The target is a DUF1018 domain-containing protein from Epsilonproteobacteria.

Target sequence: MKKNNQALDKYSILIKQILALYYSGCYINNKELQKLAKNIGIETDLTDRETMFKKILTVAIKEQKEVKFFKEISKLLKQRFDEYAKLANDYPNSNQIIKEWMHKLKSTDLLIKQRVAQSLKGRYE

Starting nanobody, numbered sequentially along the chain: QVQLVESGGGLVQAGDSLRLSCAASGRTESLLDMGWFRQAPGKERERVASIYLDLDFIDYADSVKGRFTISRDNAKRTLYLQMNTLKPEDTAVYYCAALDYKDNVYWGQGTQVTVSS

Here is the predicted structure of the unmutated complex.
């Protein structure tokens, strides 16, 4: 049984959640994924998002950078949340869809934090 | 390469408050996670509260939610645990712990908290 496949499986729900942001203001495109990977020292080619995401996460797990990778994703989600919060305040009469996007960003960020925390708890013993 | 020193424990009465401190030194910039654990006599050590440094995320054991607050002063590299409304079942040795990027775990020596009824 290959160790990398088991390590990636523990993030399978999170992977699906992040990839499911793909339409709406919450979408993370392949260029953004490449930048997130570069920020943690992982080089990758531009391909389809699902392939890129799984490859980046596989390398990040091998190099013990998966927490850093999820931190970069969380930063991007928070930045977009803050931008949408400002936009929602600027256009109060037409902000329902923006508020829906903000909820998706927050719930995805919470799932990231919960799954990473669960992974880290096991390392204490 | 990381040293943790707890302080602030003591003997208090039920309903009292205490504030524990954990001074961290060494290569603390490599830490992913810091937290408080406790071990009562005859029981396994349990996590009380954690702060996930790179995720800006805090987690509490159910038994202490609403009563305990974890916080950190980055400038002083000090982790705190504010314990309010203390109960006899909170009696334990409290340990500060940390985890780095390489899966090294660091423990303090512990500080005794005793809550009398």
């Amino acid at each position: 049984m290959k160790k990398n496949n088991q390590a990636l499986d523990k993030y399978s729900i999170l992977i699906k959640q992040i990839l499911a942001l793909y339409y709406s203001g919450c979408y993370i495109n392949n260029k953004e994924l490449q930048k997130l990977a570069k920020n943690i020292g992982i080089e990758t080619d531009l391909t389809d998002r699902e392939t890129m995401f799984k490859k980046i996460l596989t390398v990040a797990i091998k190099e013990q950078k998966e927490v850093k990778f999820f931190k970069e994703i969380s930063k991007l989600l928070k930045q977009r949340f803050d931008e949408y919060a400002k936009l929602a305040n600027d256009y109060p009469n037409s902000n329902q869809i923006i508020k829906e996007w903000m909820h998706k960003l927050k719930s995805t960020d919470l799932l990231i934090k919960q799954r990473v925390a669960q992974s880290l708890k096991g390392r204490y013993e | 390469q990381v040293q943790l020193v707890e302080s602030g424990g003591g003997l208090v009465q039920a309903g009292d408050s205490l504030r524990l401190s954990c001074a961290a030194s060494g290569r603390t910039e490599s830490l992913l996670d810091m937290g408080w654990f406790r071990q009562a006599p005859g029981k396994e050590r349990e996590r009380v509260a954690s702060i996930y440094l790179d995720l800006d995320f805090i987690d509490y054991a159910d038994s202490v939610k609403g009563r305990f607050t974890i916080s950190r002063d980055n400038a002083k590299r000090t982790l705190y645990l504010q314990m309010n409304t203390l109960k006899p079942e909170d009696t334990a040795v409290y340990y500060c712990a940390a985890l780095d990027y390489k899966d090294n775990v660091y423990w303090g020596q512990g500080t005794q908290v005793t809550v009398s009824s």

All structures here were predicted, and every effect on binding was judged from those models rather than measured.

The first variant carried L55R, in the nanobody's CDR2, and the modelled interface deteriorated sharply. L55 had rested against target K71, K113 and V116, whereas the arginine variant could not be placed reliably. A positive charge between two lysines was probably a poor substitute for a leucine that suited their hydrocarbon stems.

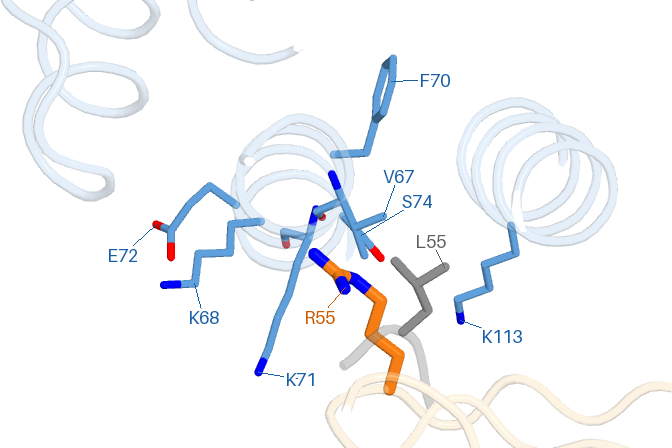
L55R overlaid on the parent's pose near target K71 and K113, with the old side chain gray, the new one orange and the target's residues blue. These views use one predicted model apiece and draw its polar contacts as dashes; the text counts only contacts that most of the models share.

D33F, in CDR1, scored far below the parent sequence. The aspartate had both touched target Y124 and hydrogen-bonded to it, and without it the prediction found no dependable binding mode. Phenylalanine cannot make that side-chain bond, and its ring may also have been too bulky.

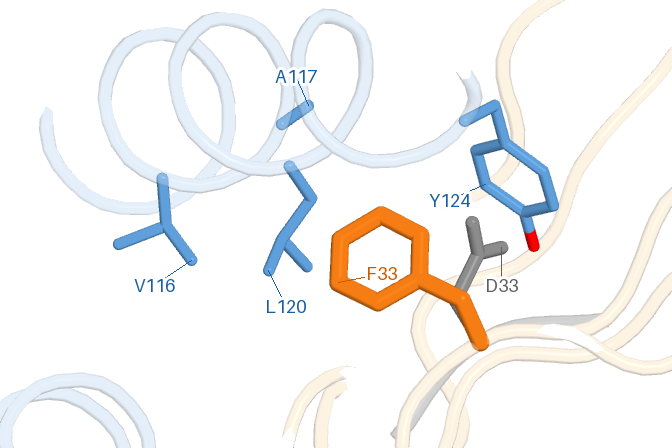
D33F overlaid on the parent's pose, with target L120 and Y124.

With F57Y, in CDR2, computed binding went up. Both rings lay against target K113, Q114 and A117, so the contacts did not explain the gain, although a hydroxyl may suit this partly polar surface. The variant became the parent sequence.

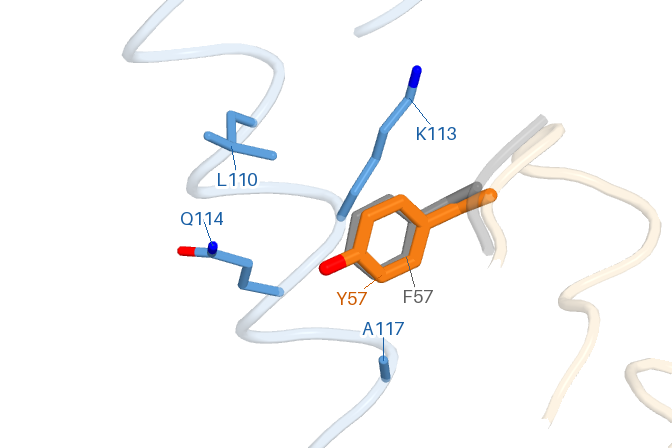
F57Y beside target K113, Q114 and A117.

K102Y, in CDR3, was computed to be strongly unfavorable. The lysine had only grazed target Q64, yet the tyrosine variant had no trustworthy pose. So faint a contact could hardly account for the size of the effect.

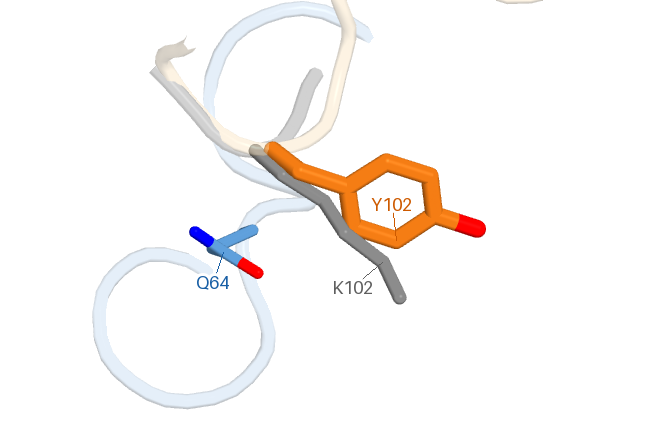
K102Y overlaid on the parent's pose, with target Q64.

K102L came out behind in the prediction. Leucine brushed target Q64 just as lysine had, and the nanobody's Y52 even gained a contact with target K121. Together with the tyrosine result, this suggested that position 102 preferred a charged, flexible side chain for reasons beyond direct contact.

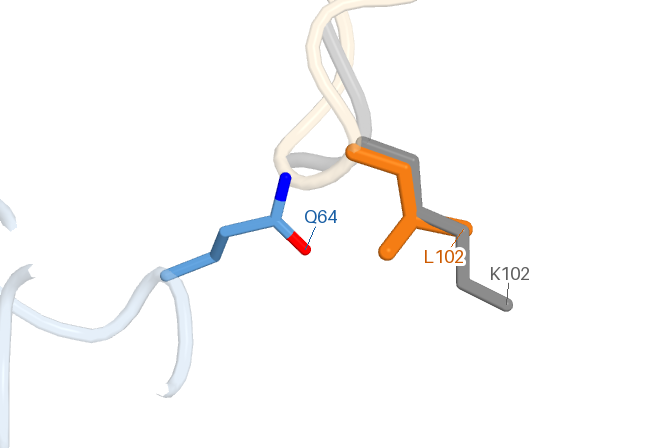
K102L near target Q64.

The next variant combined D33S, Y52F and Y57G, and computed binding fell steeply. In the parent, D33 had hydrogen-bonded to target Y124, CDR2's Y52 had covered A117 and L120, and Y57 had lain along K113, Q114 and A117. The variant's placement was uncertain, and the loss could not be assigned to any one edit.

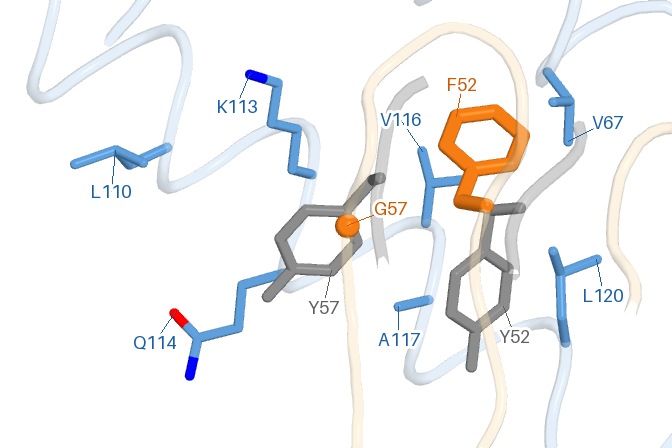
Y52F and Y57G with target K113, Q114, A117 and L120.

Together, L32E, L55F and Y101F scored below the parent sequence. In CDR1, position 32 traded nonpolar contacts with target V67 and L120 for a salt bridge to K71. F55 kept the leucine's partners and added target S74, while position 101 in CDR3 shifted from skimming Q64 to skimming K68. The nanobody's L99 also lost its contact with target L120 and its backbone hydrogen bond to Y124. The new contacts may not have made up for those losses.

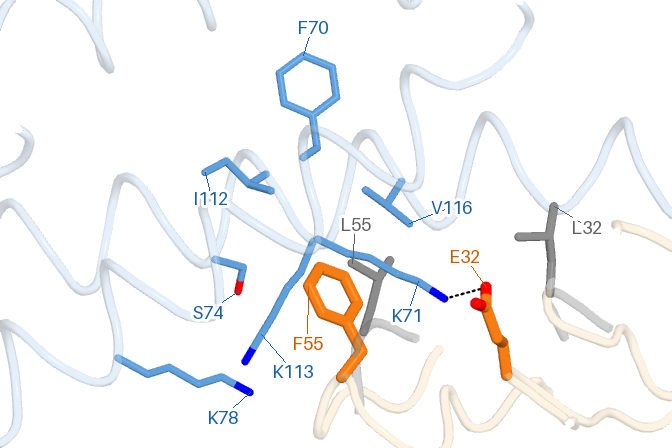
L55F and L32E with target K71, S74, K113 and V116.

Under Y52H, D54I and A98K, the modelled interface deteriorated badly and no reliable complex emerged. The edits replaced the tyrosine over target A117 and L120, removed a CDR2 salt bridge to K71, and put a long, charged side chain where a CDR3 alanine had just reached Y124. Any of these could have contributed.

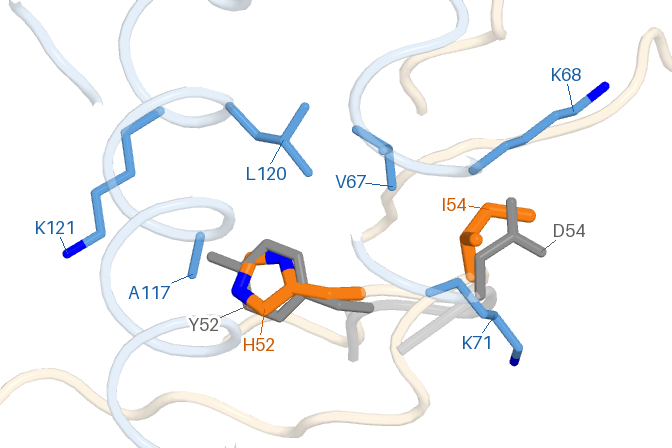
D54I and Y52H with target K71, A117 and L120.

L55Q came out far behind in the prediction, with no settled pose. Glutamine is neutral, so charge repulsion could not be the whole story at this position. More likely, the patch formed by target V116 and the stems of K71 and K113 needed a hydrophobic partner.

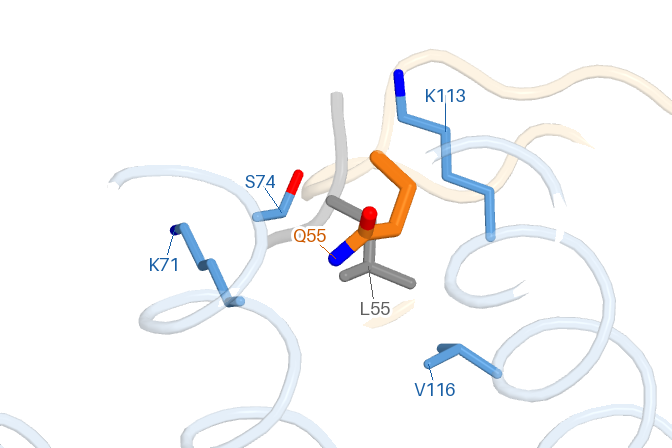
L55Q among target K71, S74, K113 and V116.

The CDR3 edit D103E was computed to be unfavorable. Glutamate kept the aspartate's contact and salt bridge with target R123, but the longer side chain also brought its negative charge close to target E66. That repulsion was a plausible cause.

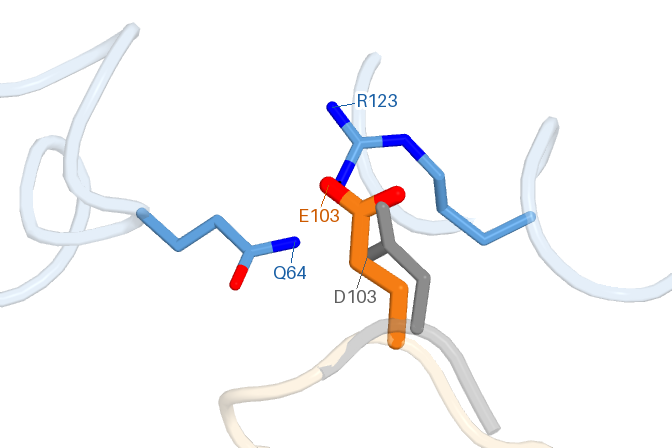
D103E with target Q64 and R123.

Computed binding went down with A98W. Despite its size, tryptophan made no more than the alanine's marginal contact with target Y124, and the neighboring nanobody residue L99 lost its backbone hydrogen bond to that tyrosine. The extra bulk may have nudged CDR3 out of position.

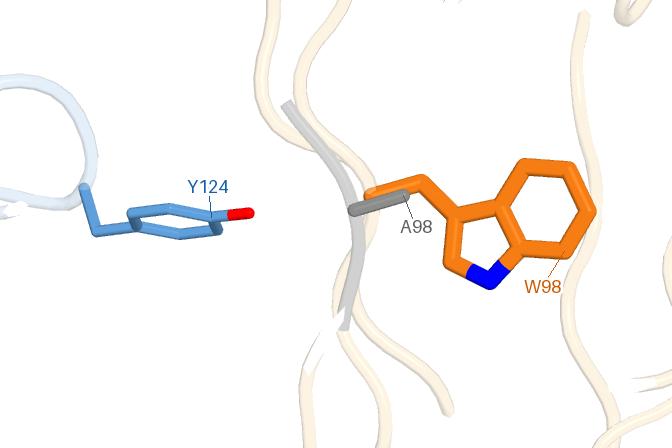
A98W near target Y124.

A variant with Y57Q, D59G and A98V scored far below the parent sequence and could not be positioned with confidence. It gave up the ring against target K113, Q114 and A117, removed D59's salt bridge from CDR2 to target K121, and enlarged the alanine near Y124. Their separate effects remained unknown.

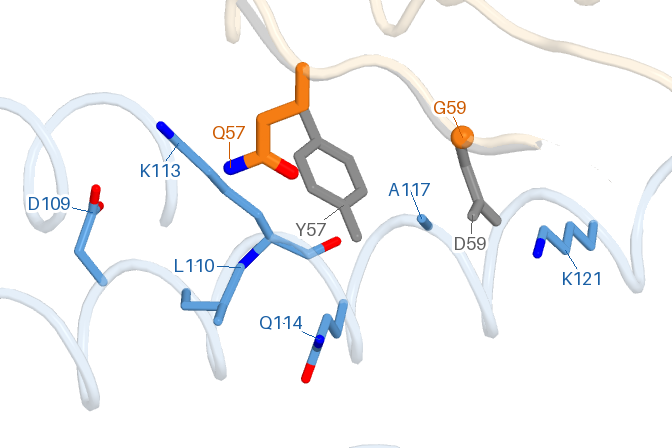
Y57Q and D59G overlaid on the parent's pose, with target K113, Q114, A117 and K121.

Y101W made the modelled interface much worse. In this parent the tyrosine had made only glancing contact with target Q64, and the tryptophan variant lacked a credible pose. The contacts offered no explanation, though the larger ring might have disturbed the loop.

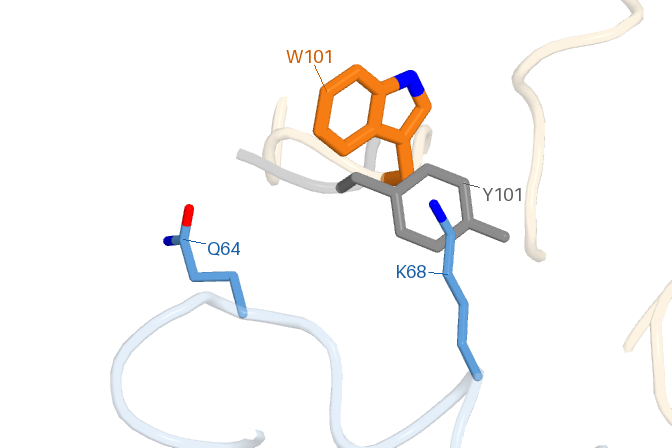
Y101W with target Q64 and K68.

D103S came out ahead in the prediction. Serine replaced the salt bridge to target R123 with a hydrogen bond, while the nanobody's A97 lost a contact with target Y124. Given the glutamate result, a small neutral group may have been the better way to engage R123 with acidic E66 nearby. The edit joined F57Y in the parent sequence.

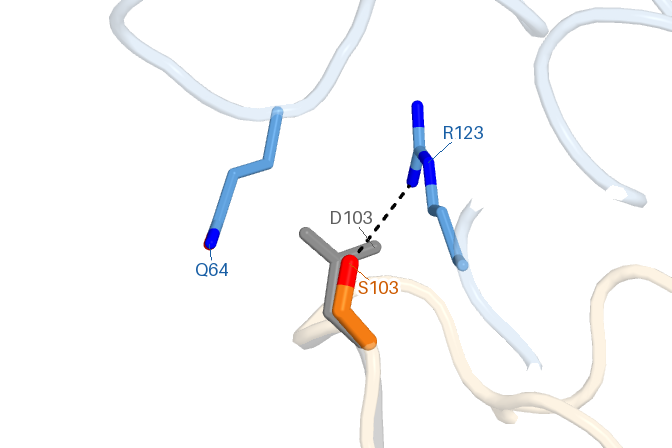
D103S with target Q64 and R123.

K102R left computed binding about the same and was not kept. Arginine, like lysine, only skimmed target Q64. Its tolerance, where leucine and tyrosine had fared worse, fitted a preference for a long, positively charged side chain here.

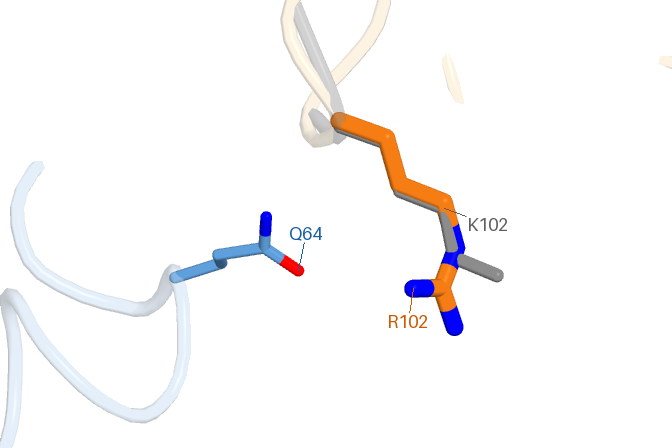
K102R near target Q64.

With D54L, I58T and L99G, the modelled interface improved. L54 gave up the salt bridge to target K71 but still lay against that lysine and now reached V67 too. Position 58, in CDR2, had no consistent target contact before or after. G99 shed the leucine's contacts with target L120, R123 and Y124 but kept the backbone hydrogen bond to Y124. Meanwhile, the nanobody's D33 gained contact with target L120, and Y52 with K121. Removing the leucine may have let the surfaces settle closer, but no edit was tested alone. All three entered the parent sequence.

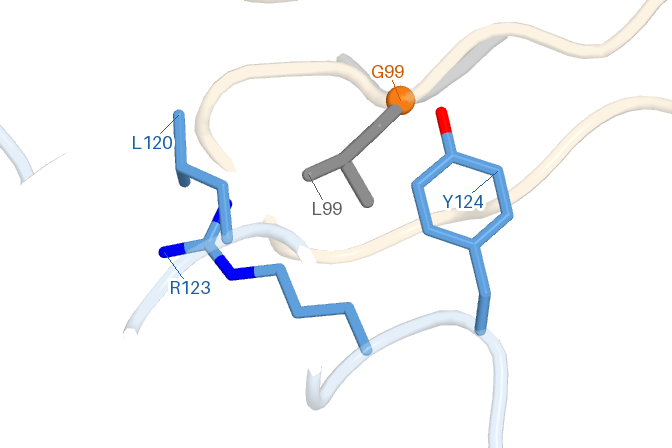
L99G with target L120, R123 and Y124.

The combination of L32A, L55G and Y101F was computed to be highly unfavorable, leaving the pose unresolved. It cut back two leucines, one against target V67 and L120 and the other against K71, K113 and V116, and altered a ring that only brushed Q64 and R123. Lost hydrophobic contact was a likely cause, in line with the earlier edits at position 55, though the three were not separated.

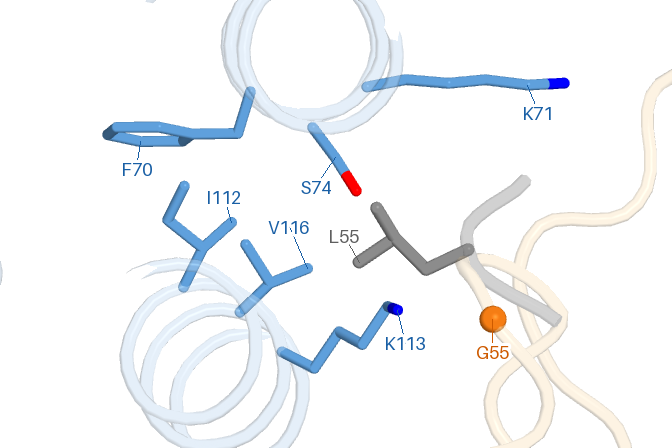
L55G with target K71, K113 and V116.

Y52R sent computed binding far down. The tyrosine had spanned target A117, L120 and K121, and the arginine variant gave no convincing complex. A positive charge next to K121, in place of a ring over two nonpolar residues, was probably a mismatch on both counts.

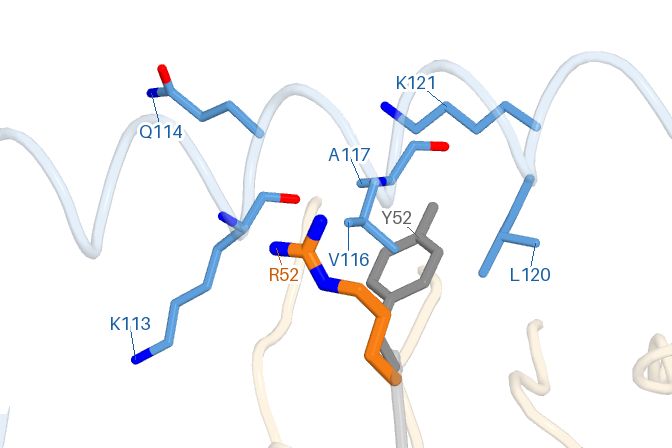
Y52R overlaid on the parent's pose, with target A117, L120 and K121.

The best design overall carried D54L, F57Y, I58T, L99G and D103S. It scored far above the starting nanobody, and its interface was predicted with confidence.

Final sequence: QVQLVESGGGLVQAGDSLRLSCAASGRTESLLDMGWFRQAPGKERERVASIYLLLDYTDYADSVKGRFTISRDNAKRTLYLQMNTLKPEDTAVYYCAAGDYKSNVYWGQGTQVTVSS

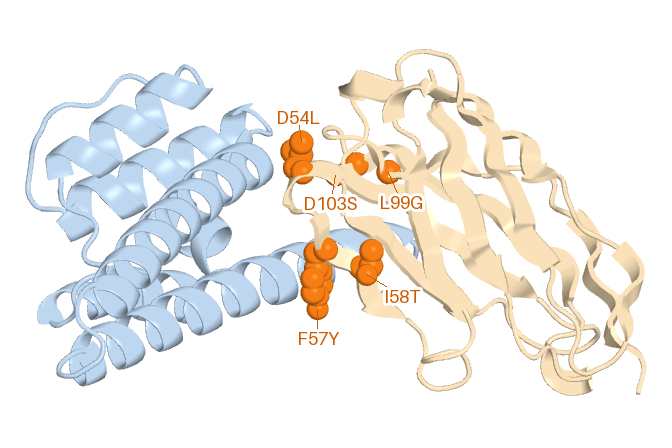
The final complex, with the target pale blue, the nanobody pale orange and the side chains that differ from the start as orange spheres.

Against this target, the predictions favor hydrophobic and aromatic side chains across a largely helical, lysine-rich surface. In the best design, nanobody L55 met target K71, K113 and V116, with L32 and L54 covering V67. Y52 lay over target A117, L120 and K121, and tyrosine was preferred to phenylalanine at position 57, against K113, Q114 and A117.

Target Y124 was the other focus, surrounded by nanobody F37, A97, V105 and W107 and hydrogen-bonded by D33 and the backbone of G99. Around it, the models favor keeping those bonds, a small residue at position 98, serine at 103 for target R123, and lysine or arginine at 102. D59 kept its salt bridge to target K121, although the bridges from positions 54 and 103 were both lost in variants that came out ahead.

The predictions argue against polar or charged replacements for L55, arginine at 52, a longer acid at 103 near target E66, and bulkier aromatic side chains at 33, 98, 101 and 102.